# Shaping a minibinder to fit an epimerase's beta strands

The starting design was a helical minibinder of 92 residues, modelled against D-erythro-7,8-dihydroneopterin triphosphate epimerase from Marinilabiliaceae. Every structure and binding verdict here comes from computation rather than experiment.

Target sequence: MGTLKIKNLLVRSNVGFEPHIRDYQQDLLVTISICYNSLLEEGSDDPKDAIDLNLMVKEIMGRAESGHFNLIEAFTRMILDTVLEEGRVDRAEVEVKKVKSIQFSGELSFSLSGTNG

Starting binder: SDDEEDALIGEVARIAKDKNMQELLELIRAYRRAGNDDERAQLLQQLIFEASNAADDDDEELEAAADMVLEIYAEVRRRIDERERERERERQ

Structure prediction before any mutation:
């Protein structure tokens, strides 16, 4: 089993249910870990055998920009579900962090894990 | 401030140079030439991503570089958001 990791992908989305928040996009840092059977890639060294991470990221960005989420948990679930649509993924973990502001020094993060099968 | 942003990006540039990371150096040059904050924000997003994903898990200097870029990004984003709030008020 191999692991691929995408760190600190900045994603903009509408996350929040308060009236003064839900019409504005926010910045979220997304980190994705993917476990999969990498034996084919290890042997073939052929780019055509690789998981298409660019397509996965493009789909995540599109769903985030067009979506509205009341809770960080729902936003994170959408990303995890998108990652798991790739059938080659055995297990995934998604972490979502809010981008810090000048007036907020703490960090809020939420993580979900899931499997295919 | 502009002075704080210049100091932070200068330190990121030093780290990128010490590690021979041409992709980061090119993004930093583009950031310095950017004509507006929207362009700056896009370049800073790319810088955060490249610094974060170029490092193996234990490269503390690249992690620090990514954090510095994130700090610059937060300030640039704050200016963009304030501009958008002003435009929204003017449209009512």
């Amino acid at each position: 089993m191999g692991t691929l990791k995408i760190k600190n992908l900045l994603v903009r989305s509408n996350v929040g249910f308060e009236p003064h928040i839900r019409d504005y996009q926010q910045d979220l840092l997304v980190t994705i870990s993917i476990c999969y059977n990498s034996l084919l890639e290890e042997g073939s060294d052929d780019p055509k055998d690789a998981i298409d991470l660019n397509l996965m990221v493009k789909e995540i960005m599109g769903r985030a920009e067009s979506g509205h989420f009341n809770l960080i948990e729902a936003f994170t679930r959408m990303i995890l579900d998108t990652v798991l649509e790739e059938g080659r993924v055995d297990r995934a973990e998604v972490e979502v962090k809010k981008v810090k502001s000048i007036q907020f020094s703490g960090e809020l993060s939420f993580s979900l894990s899931g499997t295919n099968g | 401030s502009d002075d704080e942003e210049d100091a932070l990006i200068g330190e990121v540039a030093r780290i990128a140079k010490d590690k021979n990371m041409q992709e980061l150096l090119e993004l930093i040059r583009a950031y310095r030439r950017a004509g507006n904050d929207d362009e700056r924000a896009q370049l800073l997003q790319q810088l955060i991503f490249e610094a974060s994903n170029a490092a193996d898990d234990d490269d503390e200097e690249l992690e620090a570089a990514a954090d510095m870029v994130l700090e610059i990004y937060a300030e640039v984003r704050r200016r963009i958001d304030e501009r958008e709030r002003e435009r929204e008020r003017e449209r009512q």

The binder laid its third and fourth helices against the target's strands. On helix 3, Q45 touched target L10, F49 rested on target I6 and L9, and S52 and N53 hydrogen-bonded to target N8 and the backbone of target K7, respectively. In the following loop, D57 formed a salt bridge with that lysine. On helix 4, L70 met target V99, while Y73 and R77 both engaged target D27.

Each design below altered the binder that was best at the time, called the incumbent.

## Helix 4 and its neighbours

The first design was I48V+L70N. Binder I48 had only grazed target N8 and L10, while L70 sat against target V99. When modelled, the pair appeared to impair binding severely. No reliable bound arrangement emerged. A polar asparagine is plausibly a poor partner for valine, though the shorter side chain at 48 may have contributed.

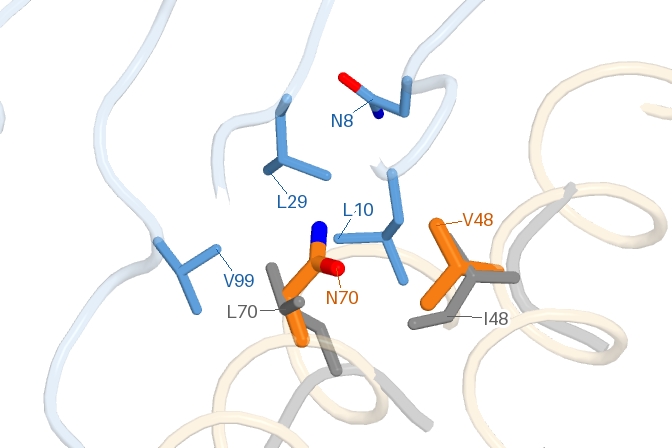
I48V+L70N near target N8, L10, L29 and V99, with old side chains in gray, new ones in orange and target residues in blue. Only one of the repeated predictions is pictured each time, with dashes for its possible hydrogen bonds; the description keeps to bonds found in a majority of the models.

Y73R+R77N replaced a tyrosine that lay on target L10 and hydrogen-bonded to target D27, and an arginine that paired with the same aspartate beside target R12. In summary, the prediction was a major setback. The binder could not be placed with confidence, perhaps because it had given up both an aromatic surface and an established salt bridge.

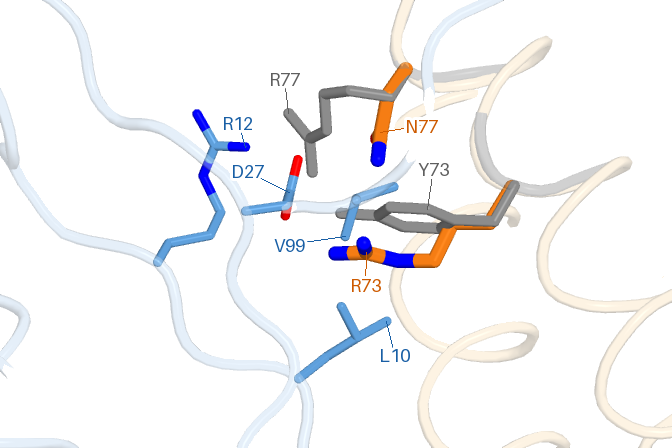
Y73R+R77N laid onto the earlier pose, with target L10, R12 and D27.

Y73F+R77Y changed the same two partners of target L10, R12 and D27. Predicted affinity was far lower than the incumbent's, and the docking was uncertain. Phenylalanine keeps the ring but lacks the hydroxyl, and tyrosine lacks arginine's charge, so weakened polar pairing with target D27 is a reasonable suspect.

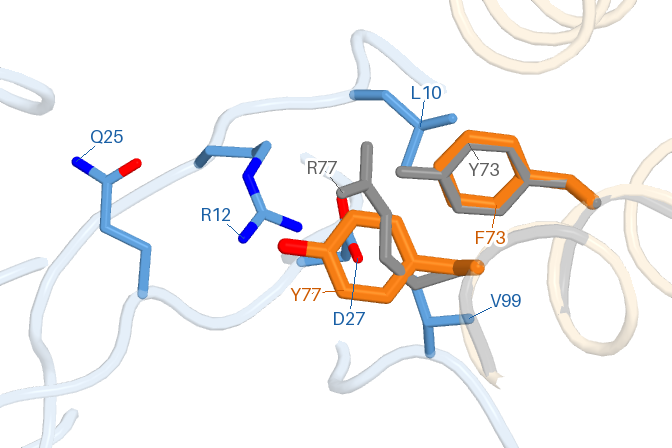
Y73F+R77Y laid onto the earlier pose, with target L10, R12, Q25 and D27.

I28V+A66F+E71A altered one position in helix 2 and two in helix 4, none in regular contact with the target. The bottom line was much poorer predicted binding. No convincing complex formed, and the original contacts do not explain why.

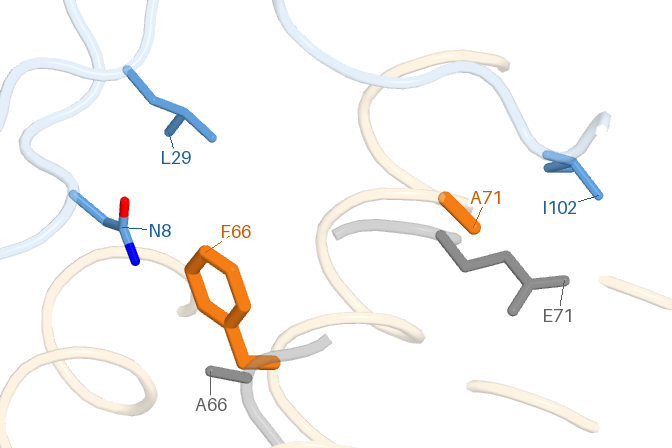
A66F and E71A near target N8, L29 and I102.

E88R+Q92N changed the binder's tail end, where neither residue had a lasting target contact. As for this pair, the binder was expected to bind about as well as before, and the incumbent stayed. R88 reached target Y24 and binder E71 settled against target I102, while N92 remained free. Extra contacts at the rim apparently added little.

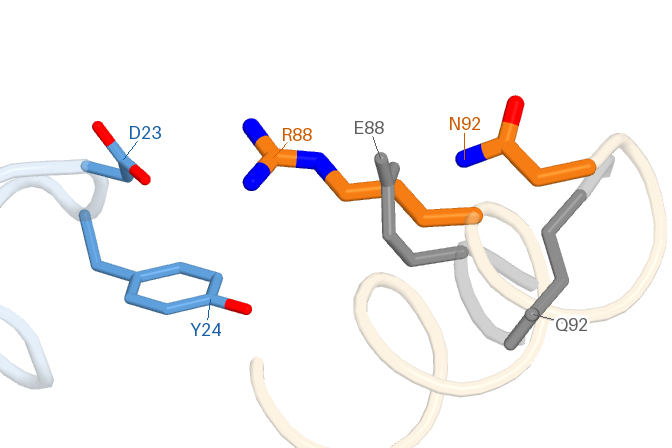
E88R+Q92N with target D23 and Y24.

## Helix 3 and the following loop

F49M+A55L replaced the ring resting on target I6 and L9, along with an alanine that brushed target K7. In the model, the combination appeared to weaken binding. M49 kept target L9 but lost I6, and L55 found no consistent partner. A flexible methionine may cover this hydrophobic patch less fully than a broad ring does.

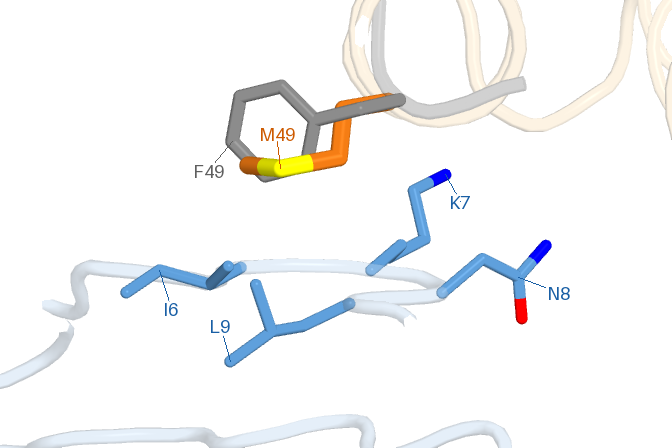
F49M beside target I6, K7, N8 and L9.

Next came Q45R+A55G+E88R. Q45 had leaned on target L10, A55 had skimmed target K7, and E88 had been unengaged. The computed verdict was an improvement, and this became the incumbent. R45 still touched target L10 and added a hydrogen bond to its backbone. R88 did likewise with target D23, while G55 made no regular contact. Arginine's long reach to backbone carbonyls may have helped, but no single substitution can take the credit.

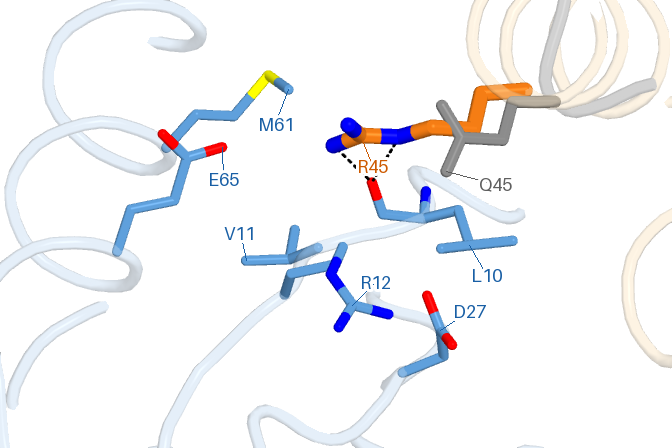
Q45R among target L10, V11, R12 and M61.

F49V+D57Q+A74N changed the ring on target I6 and L9, the salt bridge to target K7, and an uninvolved alanine. Against the new incumbent, expected affinity was much lower. The model offered no trustworthy placement. A smaller hydrophobe and a neutral amide may have loosened two attachments at once.

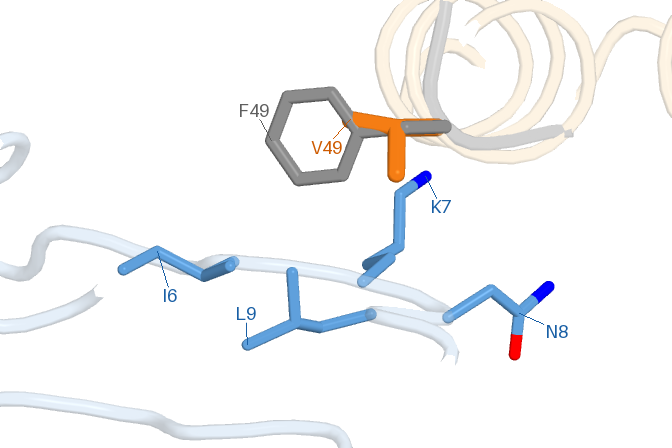
F49V laid onto the earlier pose, beside target I6, K7, N8 and L9.

## Around target L10, L29 and V99

R45L+L70I+Y73I involved three contacting residues: R45 bonded to the backbone of target L10, L70 now touched target L29 and V99, and Y73 spanned target L10 and D27. The upshot was far poorer predicted binding, without a dependable pose. Leucine and isoleucine side chains cannot hydrogen-bond, so this oilier face probably sacrificed useful polar links.

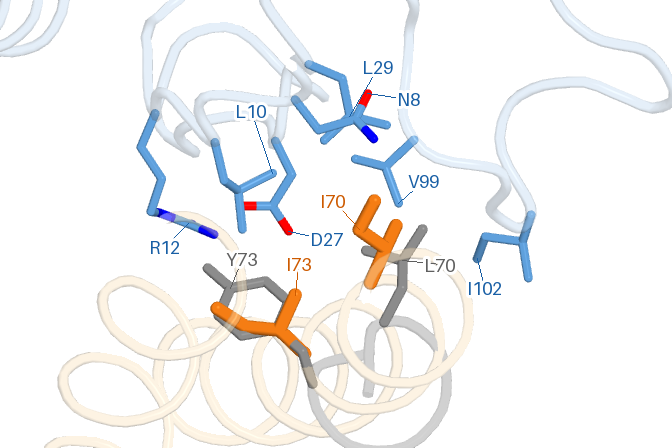
L70I and Y73I facing target L10, D27, L29 and V99.

A66F was then tried alone, at a position with no persistent target contact. With it, the binder ended up binding worse in the prediction. F66 reached target N8, while binder R85 lost a contact it had acquired with target Y24. The bulky ring may have nudged the helix out of position. The penalty was milder than for I28V+A66F+E71A, although the parent design differed.

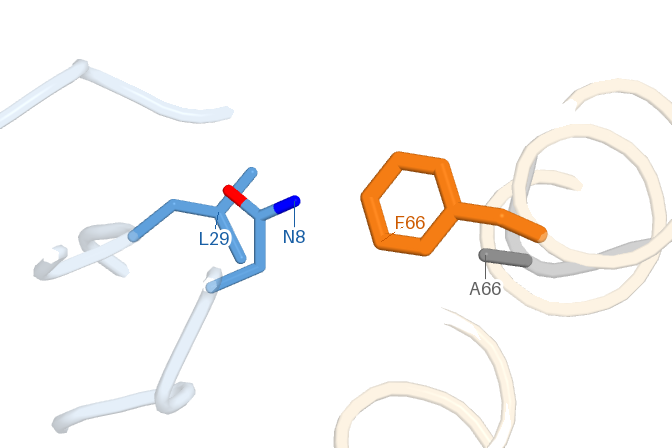
A66F beside target N8 and L29.

R33E+A74V changed residues in helices 2 and 4, neither of which steadily touched the target. The modelled pair appeared to enhance binding, and both were carried forward. E33 stayed off the interface, V74 only just reached target V99, and binder R85 again left target Y24, so that loss need not be harmful. These contacts hardly explain the gain, though a more negative binder might suit the lysines and arginine around the site.

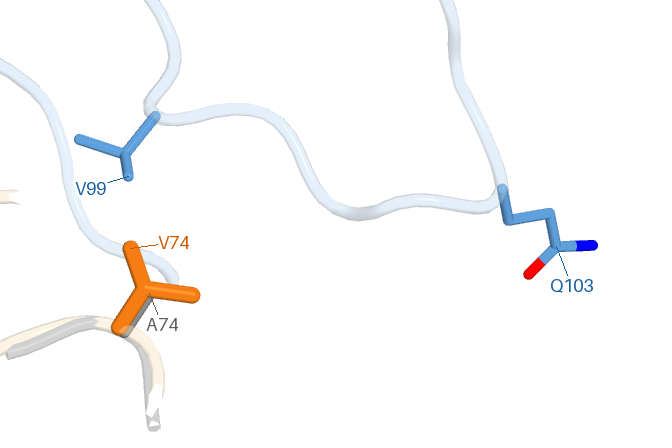
A74V near target V99 and Q103.

F49Y+G55W+L70R replaced the ring on target I6 and L9, a free loop glycine, and the leucine on target V99. In sum, the model predicted a large setback. Y49 held only target L9, and W55 found no partner. R70 touched target L29 and bonded to the backbone of target K100, but lay near the positive target K97. Binder D67 and E71 picked up target I102 and S101, respectively, while S52 lost its backbone hydrogen bond to target K7. Repulsion and a looser hold on the strand may have outweighed the additions.

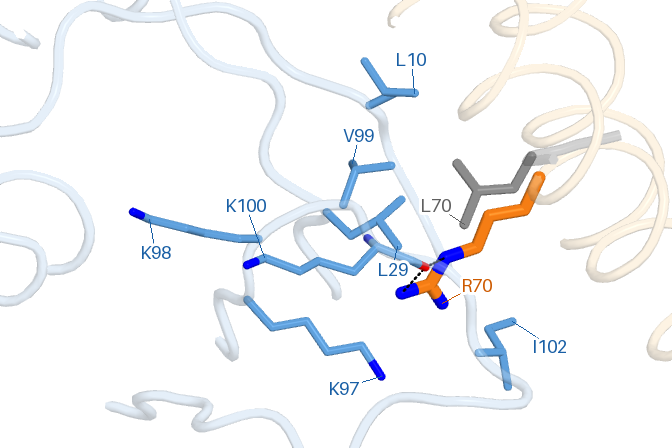
L70R among target L29, K97, V99 and K100.

## The strand at target K7 and N8

In R45E+N53Q+D57W, the outgoing R45 and N53 had bonded to the backbone at target L10 and K7, and D57 had paired with that lysine's charge. Computed affinity fell far below the incumbent's. E45 touched target L10 without the hydrogen bond, Q53 kept its bond, and W57 lay on target K5. Binder E63 took over the salt bridge and R85 regained target Y24, but S52 lost its backbone bond to target K7. The replacement contacts seemingly could not make up for two missing hydrogen bonds.

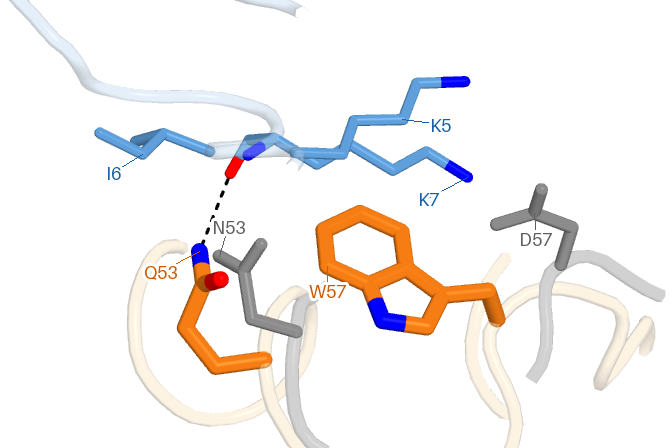
N53Q and D57W beside target K5, I6 and K7.

I48V+N53D altered a glancing contact with target N8 and L10, plus the amide bonded to the backbone of target K7. The net result was much poorer modelled binding. D53 disengaged, and binder F49 lost target L9. Meanwhile V48 and L70 met target L10, D81 paired with target R12, and R85 touched target Y24. Unlike asparagine, a charged aspartate cannot donate a side-chain hydrogen bond, which may explain why it let go.

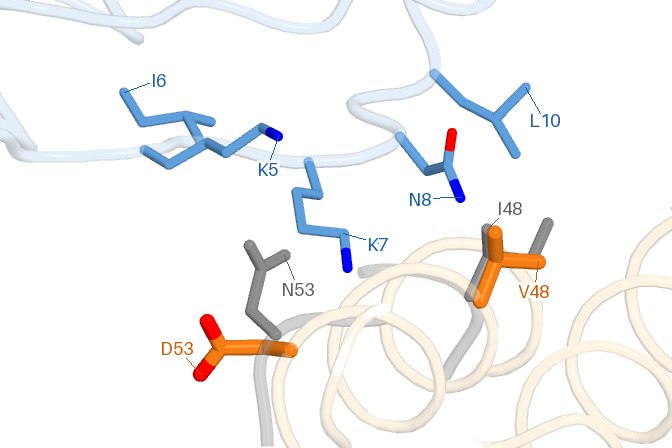
I48V+N53D with target K7, N8 and L10.

I48R+G55S+D57E changed that same lightly touching isoleucine, the free glycine, and the acidic partner of target K7. As for this trio, the binder was predicted to bind far worse, and its position was unresolved. A large charged group near target L10, or a longer acid in the loop, could have spoiled the fit.

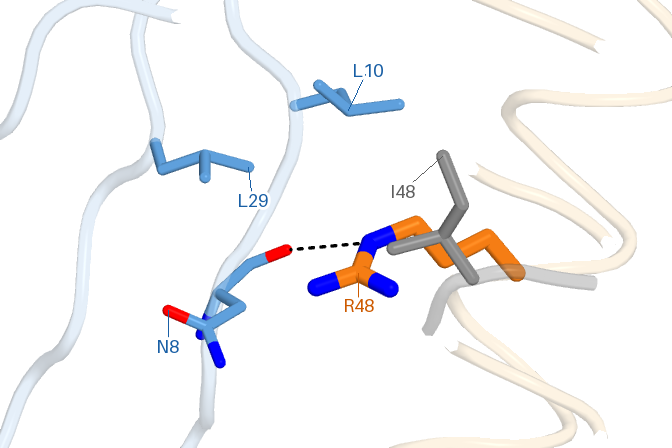
I48R near target N8, L10 and L29.

R45E+S52H+N53Y replaced hydrogen-bonding partners of target L10, N8 and K7, including the small serine tucked against the latter two. Once modelled, it appeared to damage binding badly. No credible pose was found. Two rings probably demanded too much room where the helix ran close to the strand, though the charge reversal at 45 may also have mattered.

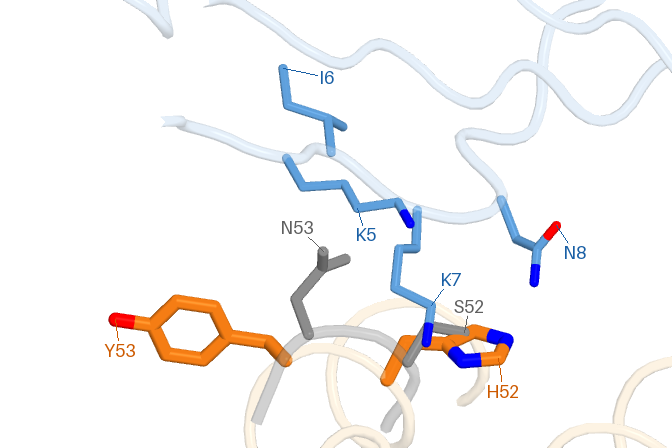
S52H and N53Y beside target I6, K7 and N8.

## Along helices 3 and 4

Q42E changed a helix 3 glutamine with no sustained target contact. The predicted result, in short, was an improvement, and it became the incumbent. E42 had no regular target partner either, but binder R45 gained contact with target M61 and gave up its bond to the backbone of target L10. Sitting about a helical turn away, the glutamate may have steered that arginine, or simply improved the overall charge match.

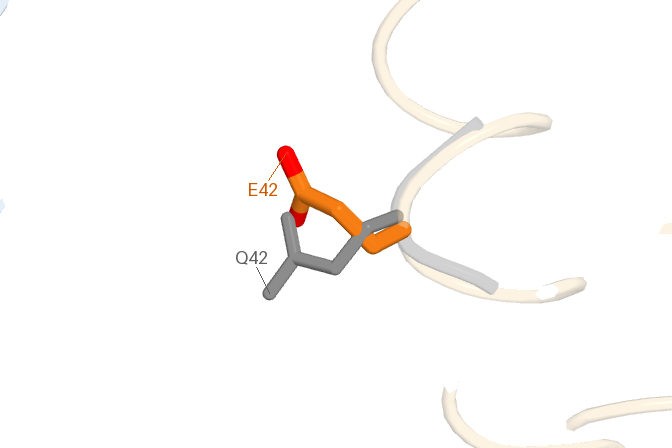
Q42E, with no target residue close enough to be drawn.

Y73L replaced the tyrosine that covered target L10 and hydrogen-bonded to target D27. Relative to the incumbent, predicted affinity was far lower, and no well-defined complex remained. This isolated change suggests that hydrophobicity alone was insufficient here, consistent with the earlier designs carrying isoleucine or phenylalanine.

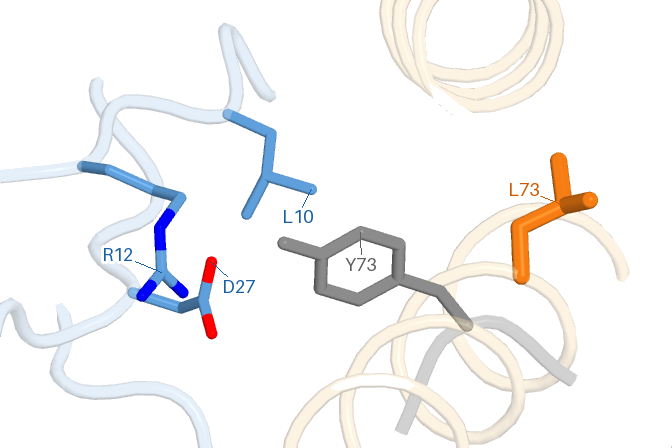
Y73L laid onto the earlier pose, with target L10, R12 and D27.

## The whole interface

The best design carried R33E+Q42E+Q45R+A55G+A74V+E88R. It had a confidently modelled interface and was predicted to bind far better than the start.

Final binder: SDDEEDALIGEVARIAKDKNMQELLELIRAYREAGNDDERAELLRQLIFEASNAGDDDDEELEAAADMVLEIYVEVRRRIDERERERRRERQ

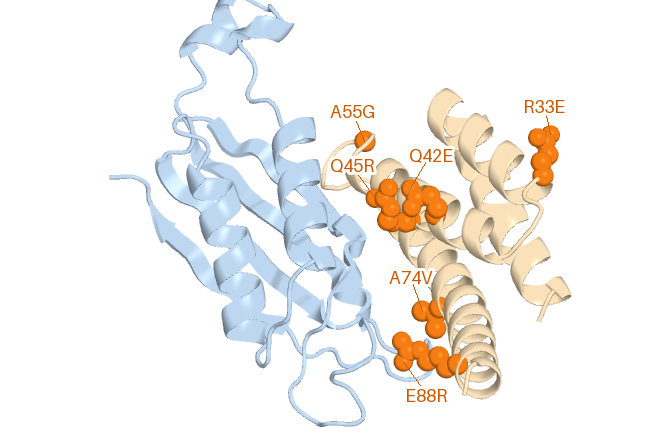
The final complex, with the target in pale blue, the binder in pale orange and side chains that differ from the start as orange spheres.

Against this target, the predictions favored keeping the original central contacts. The clearest case was binder Y73, with a ring for target L10 and a hydroxyl for target D27. Evidence from combined substitutions also favored phenylalanine at 49 over target I6 and L9, small serine at 52 and asparagine at 53 along target K7 and N8, and aspartate at 57 opposite that lysine. Binder L70 and R77 were never replaced in an improved design, although the final model lacked a steady L70 contact and showed R77 against target R12 without its earlier salt bridge.

Predicted gains came from around that centre. The favored binder had arginine at 45 against target L10 and M61, arginine at 88 against target Y24, and glutamates at 33 and 42 outside the contact surface. Of the retained substitutions, only Q42E was shown to help the prediction on its own.

The predictions disfavored a bulky ring at binder position 66, and combinations that crowded 52 and 53, put polar or charged side chains at 70, or removed hydrogen-bond donors facing the target's strands. New contacts elsewhere did not compensate when that central fit was disturbed.